# Mutating a nanobody against a mussel CARD protein

The target is a CARD domain-containing protein from the mussel Mytilus, and the binder is a nanobody.

Target sequence: MLHTHQIQLQKNYMMFVHGVDCKTDIADHLYQSDVLSTDEKEEICNSALTELESNRILYHILFWKGEDAYTHLLEALKHGEYQDVATEMEKTELSDQEIQLCQIGKYNKV

Starting nanobody: QVQLVESGGGLVQAGGSLRLSCAASGSISRIRYMGWYRQAPGKQRELVAAIDSGGSIFYADSVKGRFTLSRDNAKNTVYLQMNSLKPEDTAVYYCNVLTRSLYWGQGTQVTVSS

The predicted pose of the binder on its target:
Amino acid sequence: MLHTHQIQLQKNYMMFVHGVDCKTDIADHLYQSDVLSTDEKEEICNSALTELESNRILYHILFWKGEDAYTHLLEALKHGEYQDVATEMEKTELSDQEIQLCQIGKYNKV
Amino acid sequence: QVQLVESGGGLVQAGGSLRLSCAASGSISRIRYMGWYRQAPGKQRELVAAIDSGGSIFYADSVKGRFTLSRDNAKNTVYLQMNSLKPEDTAVYYCNVLTRSLYWGQGTQVTVSS
Repeated sequence: MLHTHQIQLQKNYMMFVHGVDCKTDIADHLYQSDVLSTDEKEEICNSALTELESNRILYHILFWKGEDAYTHLLEALKHGEYQDVATEMEKTELSDQEIQLCQIGKYNKV
Repeated sequence: QVQLVESGGGLVQAGGSLRLSCAASGSISRIRYMGWYRQAPGKQRELVAAIDSGGSIFYADSVKGRFTLSRDNAKNTVYLQMNSLKPEDTAVYYCNVLTRSLYWGQGTQVTVSS
């Protein structure tokens, strides 16, 4: 995930991790888009996990995925009928300092 | 179908207190998340405090120990008690509520004079 996308996701951590249910349509879409491996989808969708536990796992997996992962996450949210959440995440702005840190590779809050 | 009404904003001197409320009404399905955000002039909107359906509460570092979030589930209302207010807390405060959709309030002005 691009550093700019990592900041956007992190700024929305509480809304995403505590408010969204990823176990169904979202995980399926991310698997179809090749963002999640079979093992990762199985871990996230484990019926023994709560929604919150699954979302925490998904957040940490996504953070280190490729450059297109955030775009696929936004599309997955829209397909999972979380379109308003996807819109809020997509329009999240970075400060000039955060942009500068991303450009020089010094943002490492995760 | 959900309407949010924020109240409790106003002008207060530094060191003072305010209590904000956000009441959700209308066709309310399961509330998954409620959050308080603030936006000062020329700044980006930031999360201040939030509560999930399980009662887990988050505070931004800048307000920890001064602000307290509480919820009345019977009224679908959250309250933000703001103590030891500082001029830097001056902003428009917004609440949001997530069901299947994300709803925003119109905002309430908080002004802290020195």

The site is mostly helical. The target's M14, M15, H18, G19 and V85 offer a largely nonpolar surface, accompanied by acidic E51, D84 and E88 and by loop residues including E81 and Y82. Numbering is sequential along each chain rather than by an antibody scheme.

All structures and binding effects here are computed, not measured. Each mutant is built on, and compared with, the best design so far, called the reference.

## S56D and F58Y

In the binder's CDR2, S56 grazes the target's H18 and F58 packs on its M14. Together, S56D and F58Y are predicted to weaken binding greatly. No reliable pose emerges, so we cannot see which is responsible, though burying a new charge could be costly.

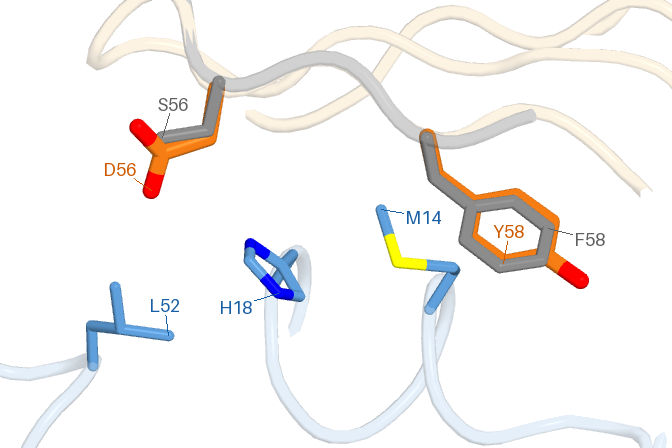
S56D and F58Y near target M14, H18 and L52, with old side chains gray, new ones orange and target residues blue. Only one of the repeated predictions is pictured each time, with dashes for its possible hydrogen bonds; the discussion ignores those that don't recur across predictions.

## Y33R and S101F

Y33 in CDR1 lies against the target's M14 and M15, while S101 in CDR3 brushes its D84. When Y33R and S101F are modeled, the complex is strongly destabilized, with no convincing placement of the binder. Arginine is probably a poor partner for methionines, but the bulky phenylalanine may also interfere.

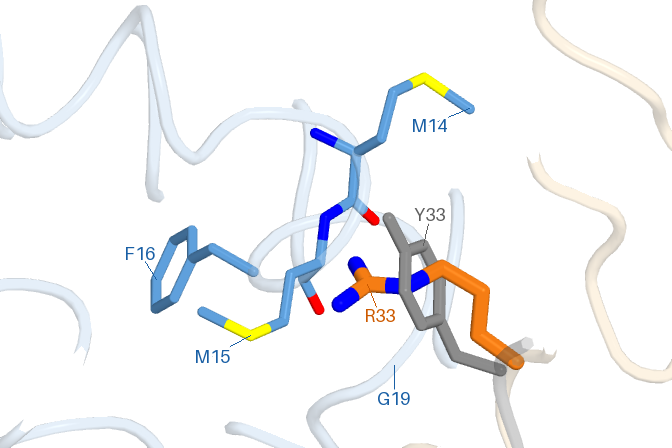
Y33R overlaid on the reference pose, near target M14, M15, F16 and G19.

## R32F

R32 in CDR1 packs on the target's G19, hydrogen-bonds to its backbone and forms a salt bridge with target E51. The binder bearing R32F is expected to stick far worse than the reference, and its pose is uncertain. Phenylalanine's side chain offers no hydrogen bond, and its rigid ring may fit badly against the helix.

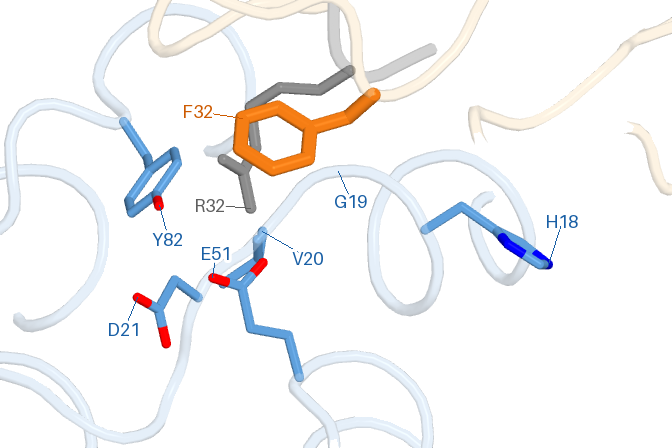
R32F near target G19, E51 and Y82.

## F58Y and R100K

Binder F58 rests on target M14. R100, in CDR3, hydrogen-bonds to the target's G80 backbone and pairs with its E81. With F58Y and R100K, predicted binding goes up, and this mutant becomes the reference.

Y58 still packs on M14. K100 keeps the G80 bond and packs on target Y82, without the salt bridge. The gain cannot be assigned to either mutation, but tyrosine is evidently acceptable here, which casts suspicion on the earlier S56D.

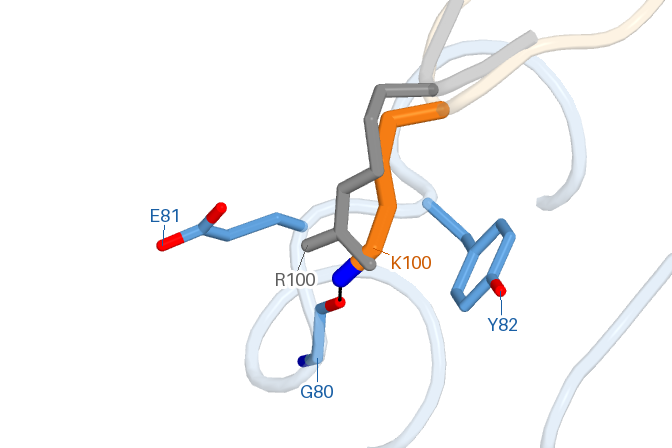
R100K near target G80, E81 and Y82.

## D52N and K100D

D52 in CDR2 packs on the target's H18 and hydrogen-bonds to it, while binder K100 engages target G80 and Y82. Introducing D52N and K100D sharply lowers predicted affinity and leaves no trustworthy pose. Asparagine may partner histidine less well, and D100 would bring negative charge close to target E81. Either could account for the loss.

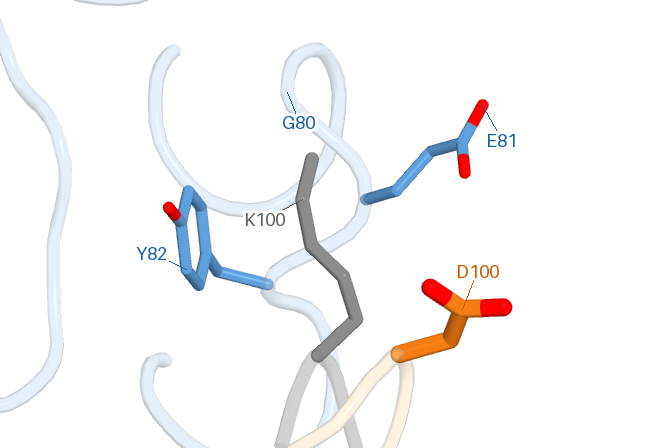
K100D near target G80, E81 and Y82.

## R32S

In the current reference, binder R32 hydrogen-bonds to target Y82 as well as contacting G19 and E51. R32S strengthens binding in the model and is carried forward.

Serine keeps the packing and backbone hydrogen bond at G19 but gives up E51 and Y82. Lost contacts hardly explain a gain; perhaps a small, neutral residue simply sits more easily against the glycine. In this new reference, binder R30 forms a salt bridge with E51.

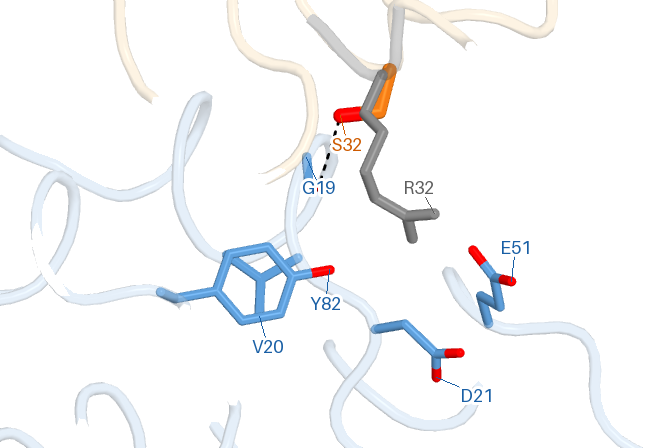
R32S near target G19, E51 and Y82.

## S32K and Y58F

Binder S32 sits on target G19, and Y58 on target M14. When S32K and Y58F are modeled, the complex is severely destabilized and has no well-defined pose. Phenylalanine worked at 58 in the starting design, so lysine is the likelier cause. It may add bulk without reproducing arginine's hydrogen bonds.

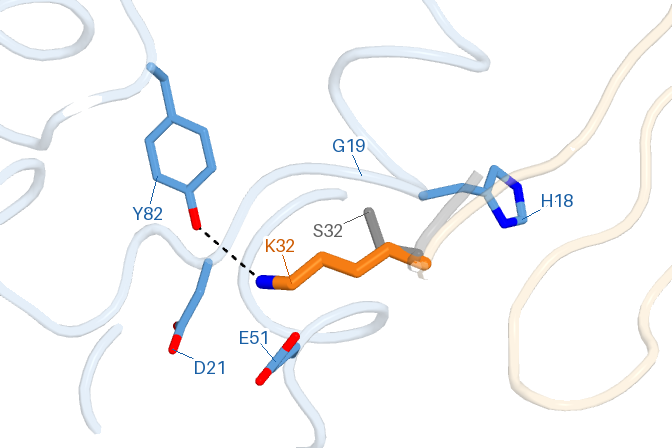
S32K near target G19, E51 and Y82.

## S56N and K100R

Binder S56 only skims target H18, while K100 bonds to the target's G80 backbone and here packs on E81 and Y82. The binder bearing S56N and K100R is predicted to stick about as well as the reference, which is retained. N56 lightly touches H18 and target L52, and R100 reproduces the lysine's contacts. Either long, basic side chain seems to suit this loop.

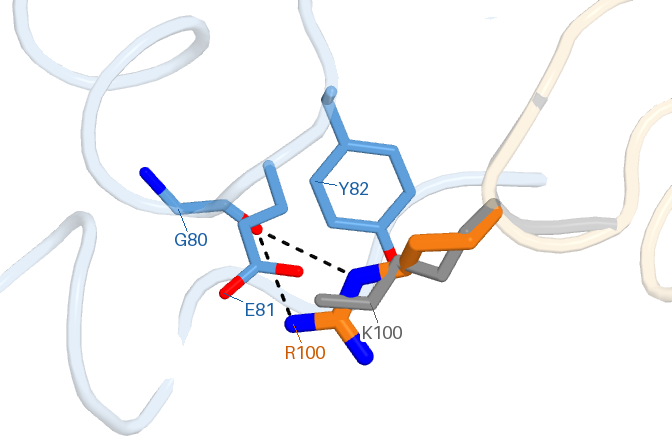
K100R near target G80, E81 and Y82.

## R30N and K100R

R30 in CDR1 supplies the salt bridge to target E51, and K100 lies along target G80, E81 and Y82. With R30N and K100R, computed binding goes down steeply. N30 makes no lasting contact, and R100 now only grazes G80 and E81. Since the previous mutant tolerated K100R, losing the salt bridge is the more plausible cause.

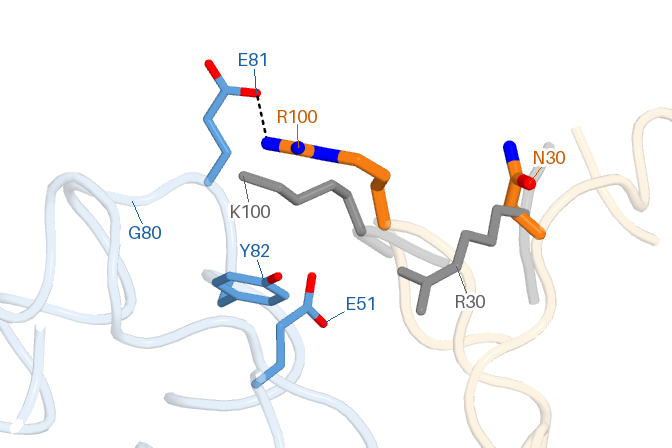
R30N and K100R near target E51, G80, E81 and Y82.

## S101Y and L102K

In CDR3, S101 scarcely meets target D84, whereas L102 packs on the target's M15, D84 and E88 and makes a backbone hydrogen bond to D84. Introducing S101Y and L102K greatly lowers predicted affinity, and no dependable pose is found. Lysine might sacrifice the nonpolar packing on M15, or tyrosine might crowd the loop.

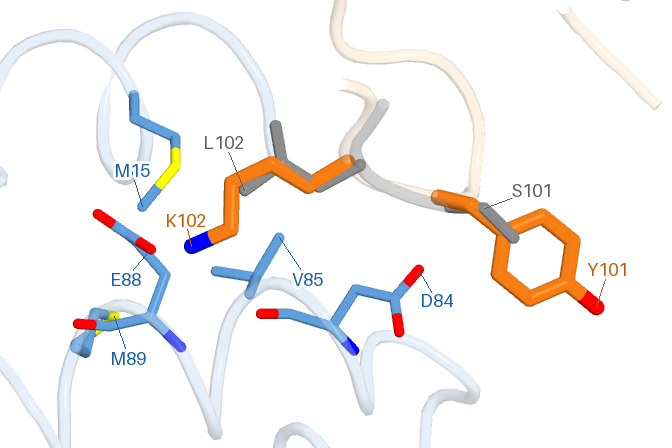
S101Y and L102K overlaid on the reference pose, near target M15, D84, V85 and E88.

## L98F

L98 in CDR3 packs on the target's G19 and V85. L98F is predicted to weaken binding drastically, leaving the binder's position unresolved. Both residues are hydrophobic, so the problem is probably shape: a broad ring may not fit where leucine does.

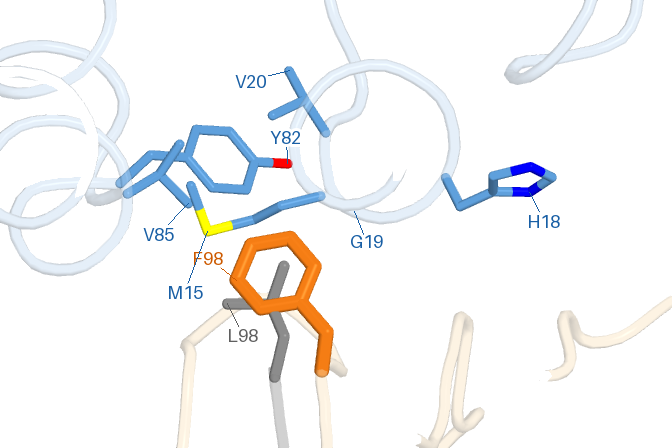
L98F near target M15, G19, Y82 and V85.

## S32D

Binder S32 packs on target G19 and hydrogen-bonds to its backbone. When S32D is modeled, the complex is heavily destabilized, with no credible pose. Small size is apparently not enough. A carboxylate could be unwelcome so close to the target's backbone and its acidic E51.

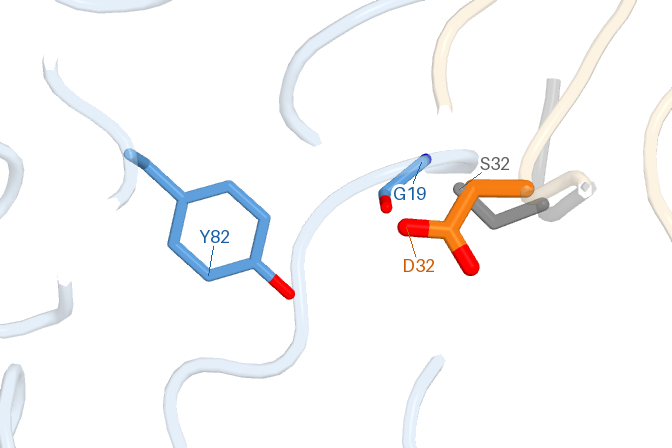
S32D overlaid on the reference pose, near target G19 and Y82.

## D52S and Y58G

Binder D52 holds target H18, and Y58 covers target M14. The binder bearing D52S and Y58G is expected to stick much worse than the reference, and it cannot be placed reliably. Glycine removes the ring altogether and serine may lose the hydrogen bond, so CDR2 probably loosens at both points.

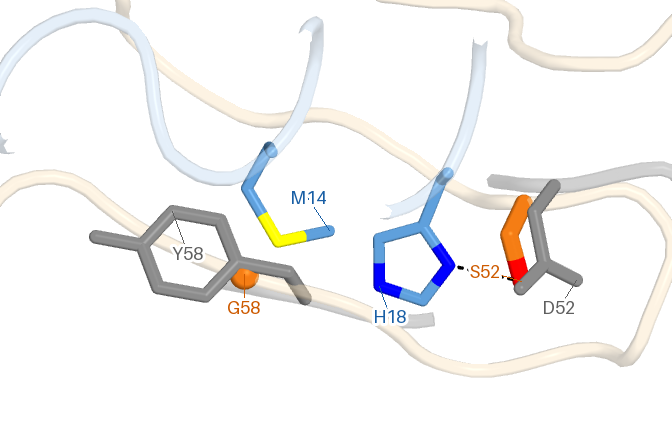
D52S and Y58G near target M14 and H18.

## L98A

Binder L98 rests against target G19 and V85. With L98A, predicted binding falls steeply, and the model settles on no clear pose. Alanine probably leaves a gap. Taken with L98F, this suggests a space closely matched to leucine.

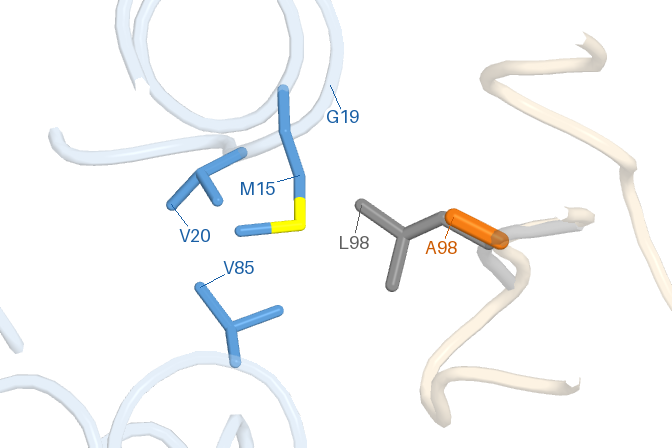
L98A overlaid on the reference pose, near target M15, G19, V20 and V85.

## M34R and S56N

M34 in CDR1 has no persistent contact with the target, and S56 in CDR2 just reaches target H18. Introducing M34R and S56N raises predicted affinity, and both mutations enter the reference.

R34 likewise makes no steady contact, while N56 brushes target H18 and L52. These contacts do not explain the gain. S56N brought no net benefit alongside K100R, so R34 may contribute indirectly, but neither mutation is tested alone.

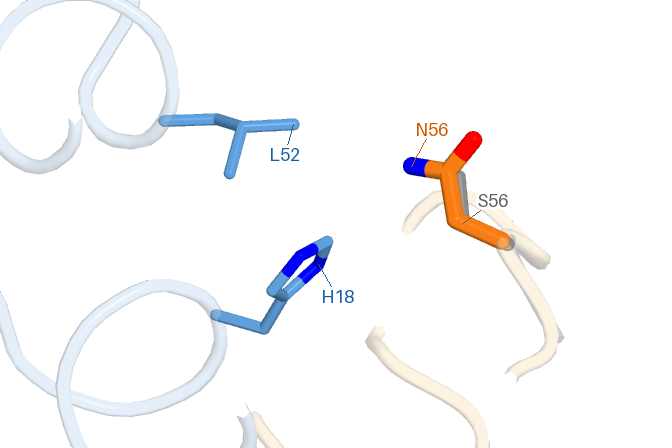
S56N near target H18 and L52.

## D52S and Y58K

Binder D52 hydrogen-bonds to target H18, and Y58 packs on target M14. D52S and Y58K weaken predicted binding by a wide margin.

S52 still packs on H18 but loses the hydrogen bond, and K58 still lies on M14. Binder N56 and W104 gain packing on target H18 and E88, respectively. However, the binder's R30 loses target E51, and its framework residues Q44 and L47 lose their bond to target K11 and packing on M14. The pair seems to shift the whole binder.

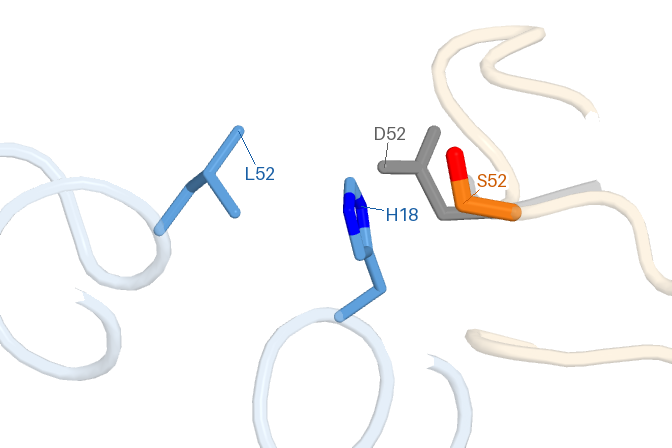
D52S near target H18 and L52.

## S32M and K100S

Binder S32 bonds to the target's G19 backbone, and K100 reaches target G80 and Y82. When S32M and K100S are modeled, the complex is greatly destabilized and its arrangement is uncertain. Methionine may add bulk without a useful hydrogen bond, while serine may be too short to reach the loop.

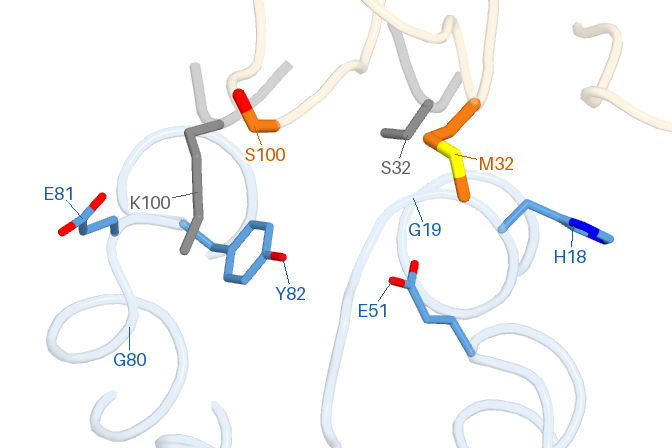
S32M and K100S near target G19, G80, E81 and Y82.

## Y33W

Binder Y33 packs on target M14 and M15. The binder bearing Y33W is expected to stick worse than the reference. Tryptophan keeps both methionine contacts and adds target H18, so the contacts alone do not explain the loss. The larger ring may simply fit less comfortably.

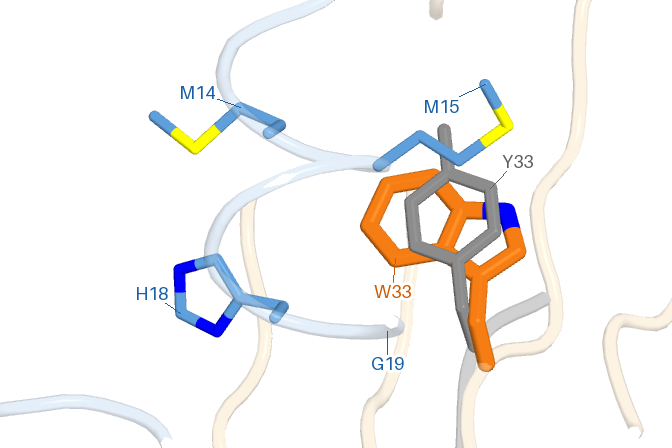
Y33W near target M14, M15, H18 and G19.

## L102K

Binder L102 lies across target M15, D84 and E88, with its backbone bonded to D84. With L102K, computed binding drops sharply and no stable pose appears. Lysine alone is therefore enough for a loss like that seen alongside S101Y. Despite the nearby acids, leucine's nonpolar packing probably matters more than a complementary charge.

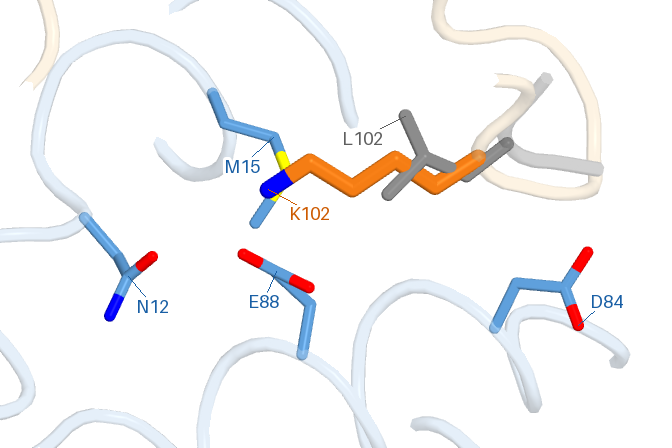
L102K overlaid on the reference pose, near target M15, D84 and E88.

## What this target wants from a binder

The best design carries R32S, M34R, S56N, F58Y and R100K. It is predicted to bind far better than the starting nanobody, with a confidently modeled interface.

Final nanobody: QVQLVESGGGLVQAGGSLRLSCAASGSISRISYRGWYRQAPGKQRELVAAIDSGGNIYYADSVKGRFTLSRDNAKNTVYLQMNSLKPEDTAVYYCNVLTKSLYWGQGTQVTVSS

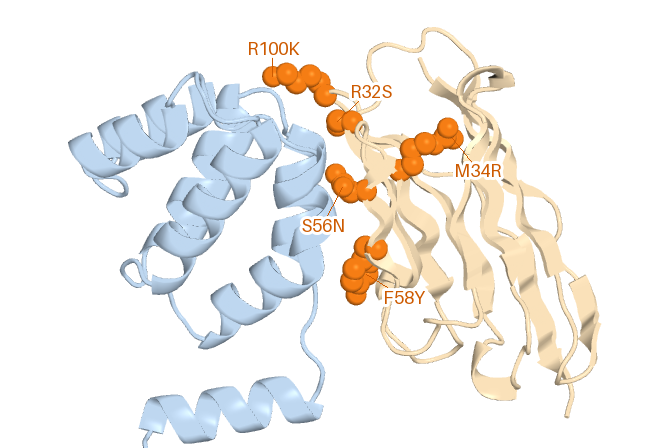
The final complex, with the target pale blue, the binder pale orange and the side chains that differ from the start as orange spheres.

The predictions favor a closely fitted nonpolar center: binder Y33 on target M14 and M15, an aromatic residue at 58 on M14, and leucines at 98 and 102 against G19, V85 and M15. Around it, they favor a small, neutral serine at binder 32 against target G19, R30 paired with target E51, D52 bonded to target H18, and lysine or arginine at 100 reaching the target's G80 backbone. The binder's framework also contributes, with Q44 on target K11, R45 on E88 and L47 on M14, although these positions are never varied.

The predictions argue against resizing binder L98, enlarging Y33, or putting lysine at 102. At 32, aspartate and phenylalanine fare badly. Acids at 56 or 100 and large rings at 101 are also suspect, though each appears only alongside another mutation.